# Design review: a nanobody against a phosphotransferase IIB subunit

## The starting design and how it sits

The starting design is a 125-residue nanobody that lies across helices and loops of the lactose/cellobiose-specific IIB subunit of a Bacillota phosphotransferase system. All structures here are computed, and the binding outcomes are predictions drawn from them, not measurements.

Target sequence: MKILIVCNAGMSTGIMQIKLQKCIESDGQKASVEAIPLTEIEQNLEGTDIILLGPQVRFAEDEIKRMTKNSIPVFSIDIQDFGLMRAENVWQQIKKELSKK

Starting design: QLQLQESGPGLVKPSETLSLTCTVSGGSVSSKGQAWGWIRQPPGKGLEWIGHIDDRRDTFYNPSLENRVTISVDTSKNQFSLKLSSVTAADTAVYYCARSAAEIIRGRLHLLYYRGQGTLVTVSS

Computed backbone of the complex, before any changes:
């Protein structure tokens, strides 16, 4: 599966990206986790299964849902989970969102 | 047309609380899909994002500020505020209030960013 983490420009989400990738692999799943700035989202939509928003870009959630015509699940990462790098909580939310098909 | 105006003391003593207000005109702090925030530029350094409050009234802060930050909204005055507690000389900076919004233009997502003129706050004895 392909997961996009959307953040604002210049902020590092590399630690969350790496931890989430490891968490998913530990759960026996294969995924590509990519961190991109908000302005690059449309170039990265092909093959994307879910979009995660960093807390700082949550204000754009409705516009992102409109851009994808609600075809891709979108959720904003909980602020505490992002700040404390709680990748397992993020992975559980991903599984929940994907099960709602 | 949207205008943002910072107000507050230009001088704050160490260990006290820095308090600033941003008055919004030509727009509403209650507008959906917008975030209202604060950035600062210490002397000789780049811009540092402090935090923002979004249209659902949740707050998001730069982790480096160690929860010393509170951002709040007063809808009756169409204002939002910054409080930064326990200041030191390192908190001396030009402080800007800002509005962030996203818009789809020709199928592309654009970040629309509007910033006030800024106000210098000096932390000194």
């Amino acid at each position: 599966m392909k997961i996009l983490i959307v953040c604002n420009a210049g902020m590092s989400t590399g630690i969350m990206q790496i931890k989430l990738q490891k968490c998913i692999e530990s759960d026996g799943q294969k995924a590509s986790v990519e961190a991109i700035p908000l302005t690059e989202i449309e170039q990265n939509l092909e093959g994307t299964d879910i979009i995660l928003l960093g807390p700082q870009v949550r204000f754009a959630e409705d516009e992102i849902k409109r851009m994808t015509k609600n075809s891709i699940p979108v959720f904003s990462i909980d602020i505490q989970d992002f700040g404390l790098m709680r990748a397992e909580n993020v992975w559980q939310q991903i599984k929940k969102e994907l099960s709602k098909k | 047309q949207l205008q943002l105006q910072e107000s507050g003391p230009g001088l704050v003593k160490p260990s006290e609380t820095l308090s600033l207000t941003c008055t919004v005109s030509g727009g509403s702090v209650s507008s959906k899909g917008q975030a209202w925030g604060w950035i600062r530029q210490p002397p000789g350094k780049g811009l540092e994002w402090i935090g923002h409050i979004d249209d659902r009234r949740d707050t998001f802060y730069n982790p480096s500020l160690e929860n010393r930050v509170t951002i709040s909204v007063d809808t009756s005055k169409n204002q939002f505020s910054l409080k930064l507690s326990s200041v030191t000389a390192a908190d001396t900076a030009v402080y800007y209030c800002a509005r962030s919004a996203a818009e789809i233009i020709r199928g592309r997502l654009h970040l629309l960013y509007y910033r006030g003129q800024g106000t210098l706050v000096t932390v000194s004895s």

Numbering is sequential along each chain and follows no antibody scheme. Binder Ala35, Ser100 and Leu111 gather around target Phe59. In CDR2, Asp54 and Asp58 form salt bridges with target Arg58, while Phe60 rests against target Pro55, Arg58 and Ile79. In CDR3, Leu109 meets target Leu38, Ile41 and Ile64, and Arg108 pairs with target Glu42. Lys32 of CDR1 pairs with target Asp62.

Each candidate is made from, and compared with, the best design so far, called the baseline.

## CDR2 against target Pro55 and Ile79

With F60R/G107R applied, predicted binding is reduced. In the baseline, binder Phe60 covers a largely nonpolar patch and Gly107 only grazes target Glu42. The candidate has no reliable pose, so its contacts are unknown. A charged arginine may suit that patch poorly, but losing glycine's flexibility could also disturb CDR3.

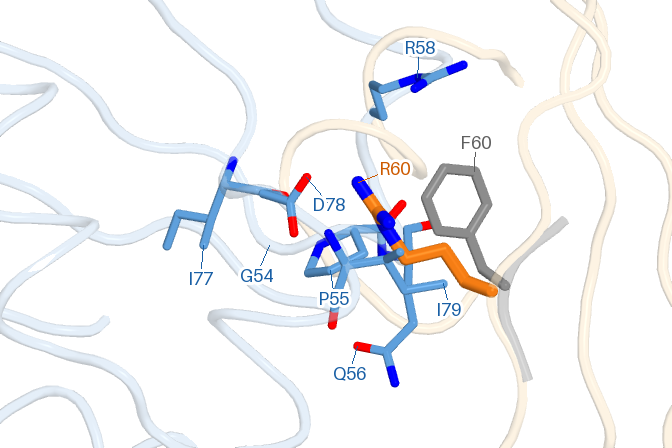
F60R is laid onto the earlier design's pose near target Pro55, Arg58 and Ile79, with the old side chain gray, the new one orange and target residues blue. Here and below, any dashes link polar atoms that lie close in one sampled model; a bond that most other predictions lack is treated as absent in the text.

Here is what F60Y/L111F does to this binder: it lowers predicted affinity. Tyrosine adds a hydroxyl to the ring beside target Pro55, and phenylalanine enlarges the side chain that meets target Leu38 and Phe59. Either site may lack room, though the candidate cannot be placed well enough to tell.

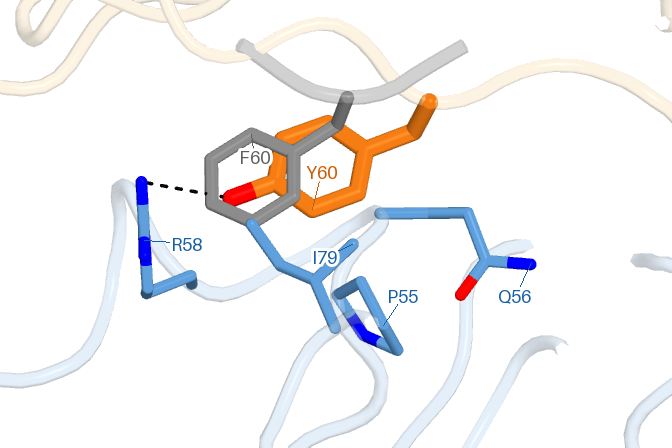
F60Y is shown with target Pro55, Gln56, Arg58 and Ile79.

Introduced into the baseline, R56L/F60W/A101Y produces a loss in modelled binding. Replacing binder Arg56 removes a positive charge near target Arg58, but also gives up a salt bridge to target Glu61. The other changes put larger rings near target Pro55 and Phe59. No dependable pose emerges to separate these effects.

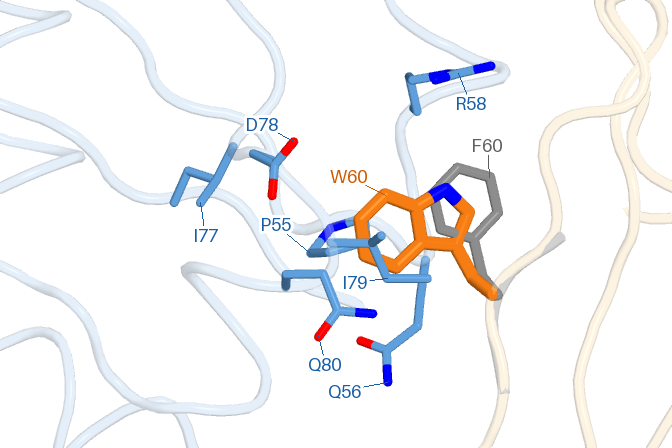
F60W is laid onto the earlier design's pose beside target Pro55, Arg58 and Ile79.

## Target Phe59 and its flanks

In the model, S100I renders the binder stickier toward the target, and it becomes the baseline. Both serine and isoleucine touch target Phe59, but isoleucine offers the ring a larger hydrocarbon surface in place of a hydroxyl. That probably explains the gain, which comes even though binder His52 loses its packing against target Gln56.

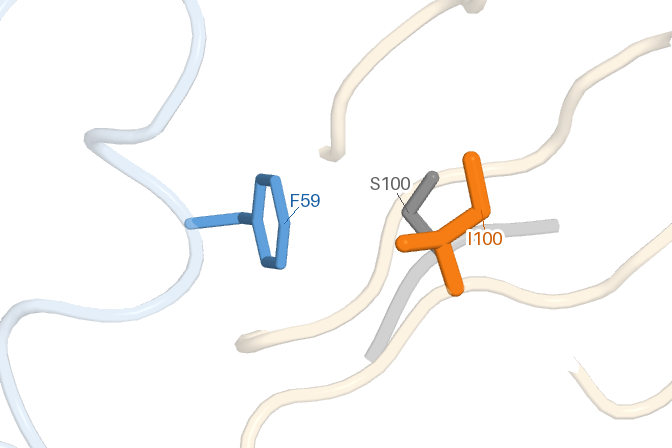
S100I is shown beside target Phe59.

Under Q34Y/A101T/H110E, the interface is expected to become neither stronger nor weaker, so the baseline stays. Binder positions 34 and 101 only brush target Phe59 before and after, and position 110 has no lasting contact. The salt bridge from binder Lys32 to target Asp62 reappears without evident benefit.

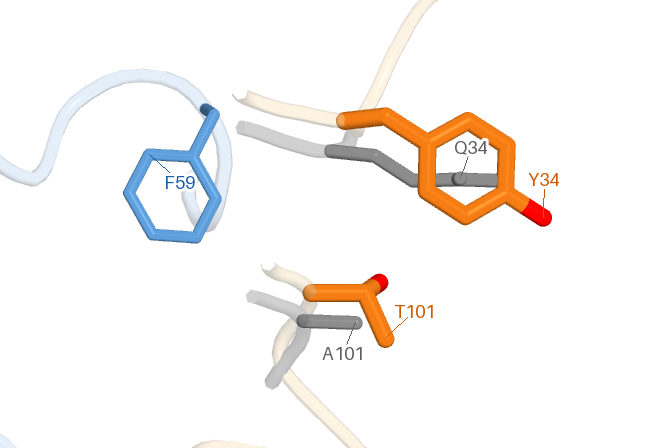
Q34Y and A101T are shown with target Phe59.

With D54Y/R56V/A102H applied, predicted binding is greatly reduced. The changes remove binder Asp54's charge pairing with target Arg58, shorten the neighbouring Arg56, and put a ring where Ala102 fits against target Ala60 and Glu63. Lost attraction and crowding are both plausible, but there is no trustworthy pose to confirm either.

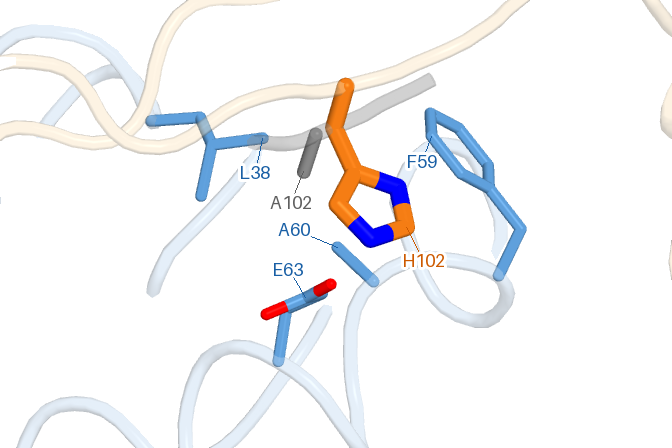
A102H is shown with target Leu38, Phe59, Ala60 and Glu63.

As for F60L/R108D, it sharply lowers predicted affinity. Binder Arg108 forms a salt bridge with target Glu42, which an aspartate would tend to repel. Leucine also gives up the flat ring against target Pro55, Gln56 and Ile79. The candidate's placement is uncertain, and both changes may contribute.

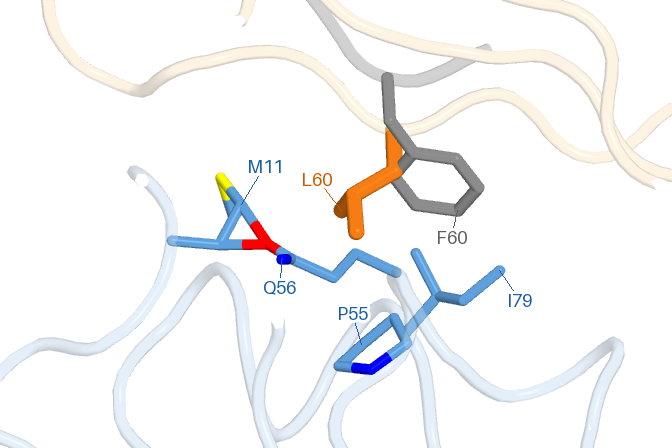
F60L is shown with target Met11, Pro55, Gln56 and Ile79.

Introduced into the baseline, G33V/R56E/A102Y produces a large loss in computed binding. Glutamate at binder position 56 might in principle attract target Arg58. However, valine adds bulk where Gly33 skims target Phe59, and tyrosine replaces the small Ala102. The new contacts are unresolved, but this second steep fall with a ring at 102 suggests limited room there.

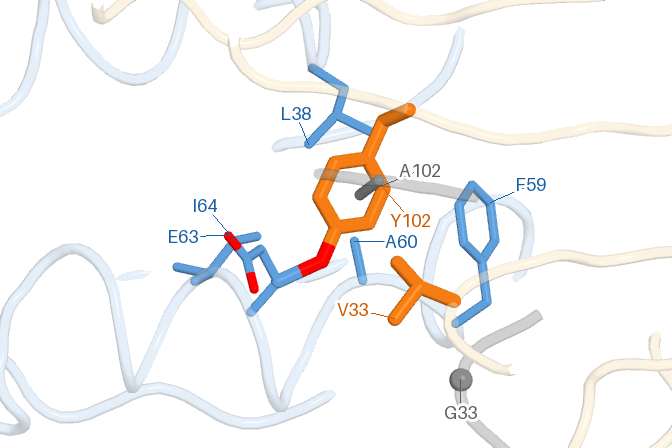
A102Y and G33V are shown with target Phe59, Ala60, Glu63 and Ile64.

## Along the target helix from Arg58 to Met67

I104T/L109I makes the modelled binder grip the target more firmly, and both changes are carried forward. Binder Ile104 lies against target Arg66 and Met67. Thr104 keeps Met67 and hydrogen-bonds to target Glu63 through both backbone and side chain. Binder Leu109 touches target Leu38 and Ile64 in the baseline, whereas Ile109 also reaches Ile41, Glu63 and Met67. A hydroxyl suits the carboxylate, and isoleucine's branching may fit the nonpolar patch better, but the pair shares the credit.

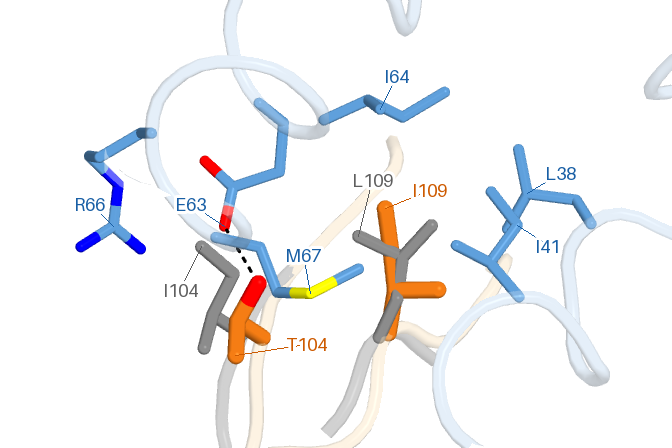
L109I and I104T are shown with target Leu38, Ile41, Glu63, Ile64 and Met67.

Under T104D, the interface is predicted to weaken. The backbone hydrogen bond to target Glu63 survives, but the side-chain bond and the contact with target Met67 go. Aspartate places a negative charge beside the glutamate, probably turning attraction into repulsion.

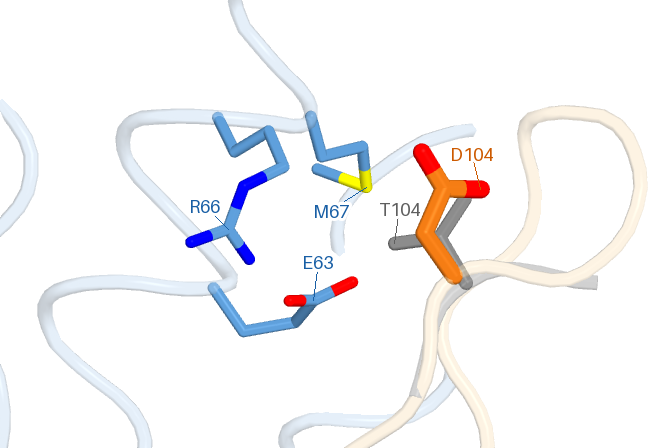
T104D is shown with target Glu63, Arg66 and Met67.

With R57E applied, predicted binding is roughly maintained, and the change is not kept. Neither side chain at binder position 57 makes a persistent contact with the target, which likely explains why reversing the charge matters so little.

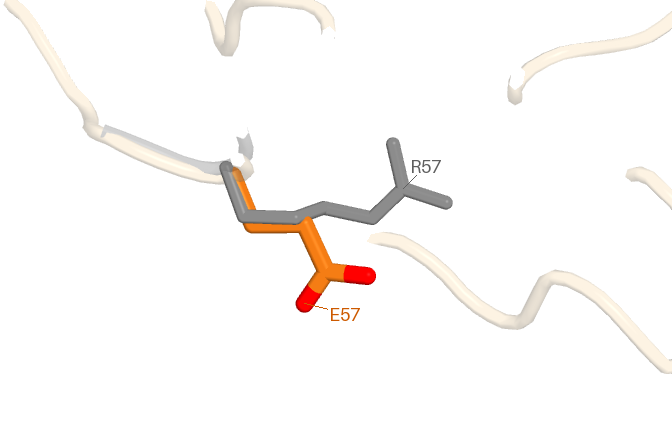
R57E is shown with no target residue close enough to be drawn.

The effect of T104H is to lower predicted affinity. Histidine retains the backbone bond to target Glu63 and lies against both Glu63 and Met67, but lacks threonine's side-chain hydrogen bond. Packing alone apparently does not replace that bond.

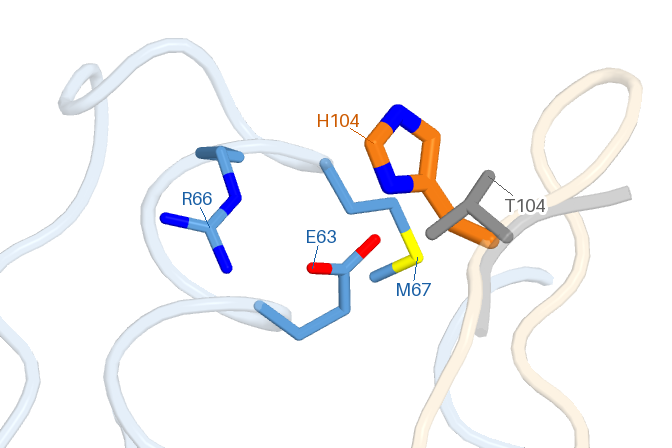
T104H is shown with target Glu63, Arg66 and Met67.

Introduced into the baseline, D58W/H110E produces a loss in predicted binding. Binder Trp58 still touches target Ile79 but gives up aspartate's salt bridge and packing with target Arg58, which picks up a bridge to binder Asp55. Position 110 stays marginal, grazing target Leu38 and now Thr39. The change at 58 looks the likelier cause, though it is not isolated.

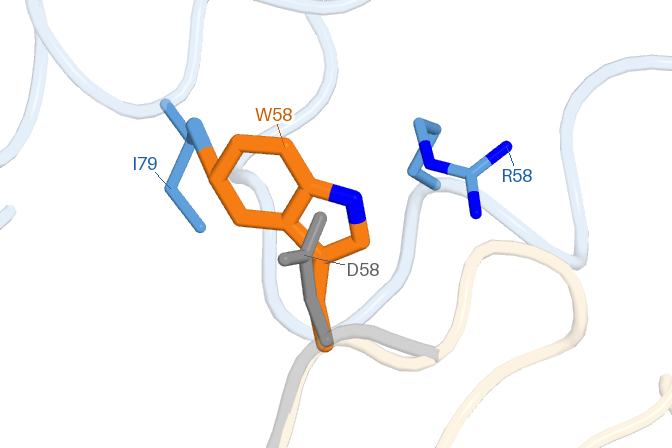
D58W is shown with target Arg58 and Ile79.

A35L/I109Y/L111G leaves the modelled binder far less sticky toward the target. Binder Ala35 and Leu111 both meet target Phe59, and Ile109 fills the patch around target Leu38, Ile41 and Ile64. Enlarging two of these side chains and deleting the third probably spoils the nonpolar fit, although no credible pose shows how.

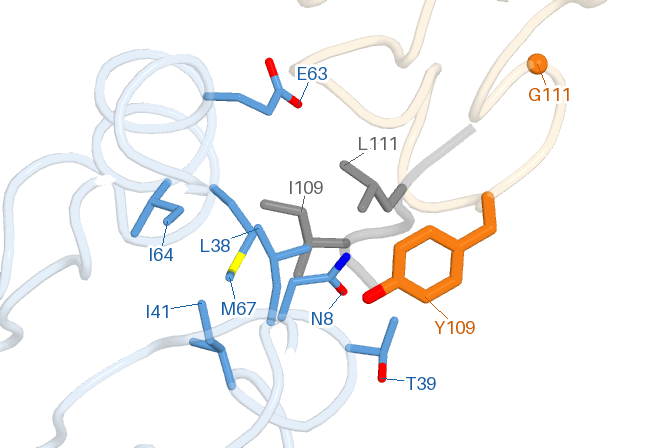
I109Y and L111G are laid onto the earlier design's pose near target Leu38, Ile41, Ile64 and Met67.

Under D54Q, the computed interface is about as strong as before, and the baseline keeps Asp54. Glutamine trades the salt bridge to target Arg58 for hydrogen bonds to the backbone of target Pro55 and Phe59, plus packing against Phe59. Binder Asp55 now pairs with Arg58, binder Arg56 no longer sits against it, and binder Asp58 loses its packing there. The gains and losses appear to cancel.

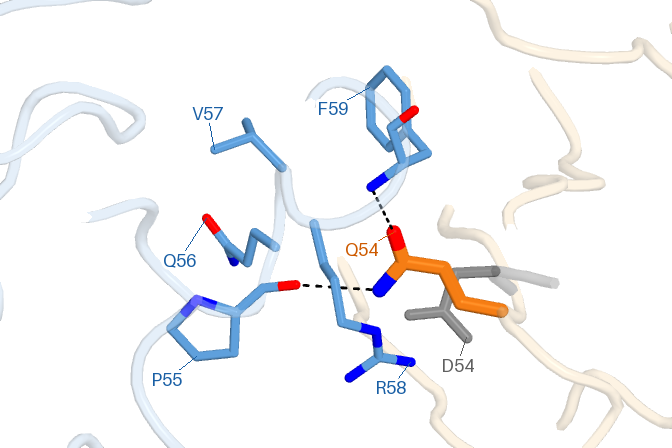
D54Q is shown with target Pro55, Gln56, Arg58 and Phe59.

## The rim and outer patches

With Q34Y/T59A/E103R applied, predicted binding is enhanced, and this candidate becomes the baseline. The contacts do not explain why. Binder positions 34 and 103 still only skim target Phe59 and Glu63 respectively, position 59 has no steady partner, and Ile109 loses its contact with Glu63. Swapping a negative charge for a positive one near the target's acidic stretch may help at a distance, but that is conjecture.

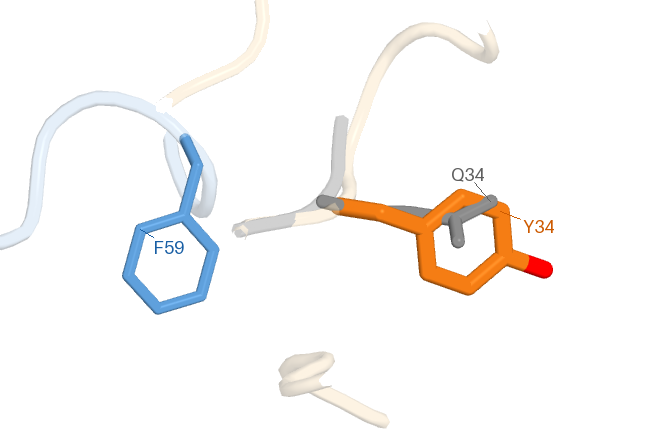
Q34Y is shown beside target Phe59.

What D55Y/F60N/T104I does is lower predicted affinity. Binder Asn60 keeps target Gln56 but loses Pro55 and Ile79. Ile104 keeps the backbone bond and rests against target Glu63, Arg66 and Met67, yet has no hydroxyl to offer Glu63. Binder Ala102 also loses its packing with Glu63, while position 55 shifts its glancing contact from target Phe59 to Arg58. The losses at 60 and 104 are both plausible causes.

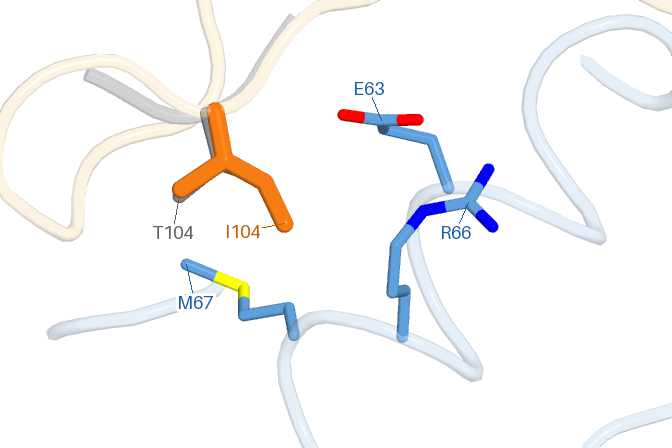
T104I is shown with target Glu63, Arg66 and Met67.

## The interface as a whole

The best design carries Q34Y/T59A/S100I/E103R/I104T/L109I. It is predicted to bind far better than the starting design, and its interface is modelled with moderate confidence.

Final design: QLQLQESGPGLVKPSETLSLTCTVSGGSVSSKGYAWGWIRQPPGKGLEWIGHIDDRRDAFYNPSLENRVTISVDTSKNQFSLKLSSVTAADTAVYYCARIAARTIRGRIHLLYYRGQGTLVTVSS

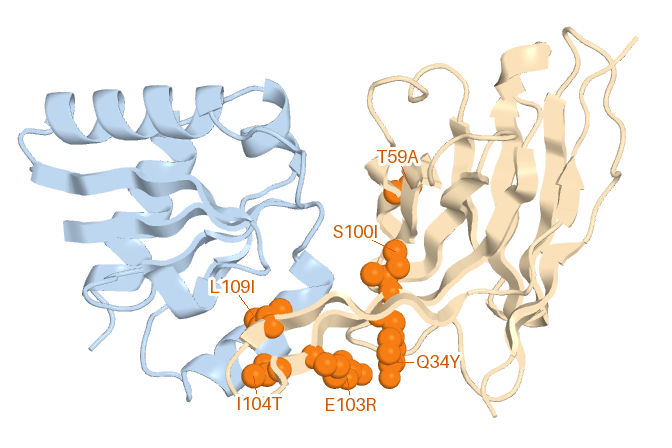
The final complex is shown with the target pale blue, the binder pale orange and the side chains that differ from the start as orange spheres.

The predictions favor a nonpolar centre with matched polar contacts around it. Target Phe59 wants aliphatic neighbours, supplied by binder Ile100, Ala35 and Leu111, and the target's Leu38/Ile41/Ile64/Met67 patch suits a branched side chain such as Ile109. At binder position 104, threonine is favored as the only residue tried whose side chain hydrogen-bonds to target Glu63. Positions 100 and 104 have the cleanest evidence, from single changes.

The models also favor keeping binder Phe60 against target Pro55 and Ile79, Asp58 beside target Arg58, and Arg108 opposite target Glu42. Position 54 accepts aspartate or glutamine, and 57 tolerates either charge. The predictions argue against aspartate or histidine at 104. On the weaker evidence of combined changes, they also argue against replacing Phe60, placing rings at 58, 102 or 109, making 108 acidic, or stripping the side chain from 111.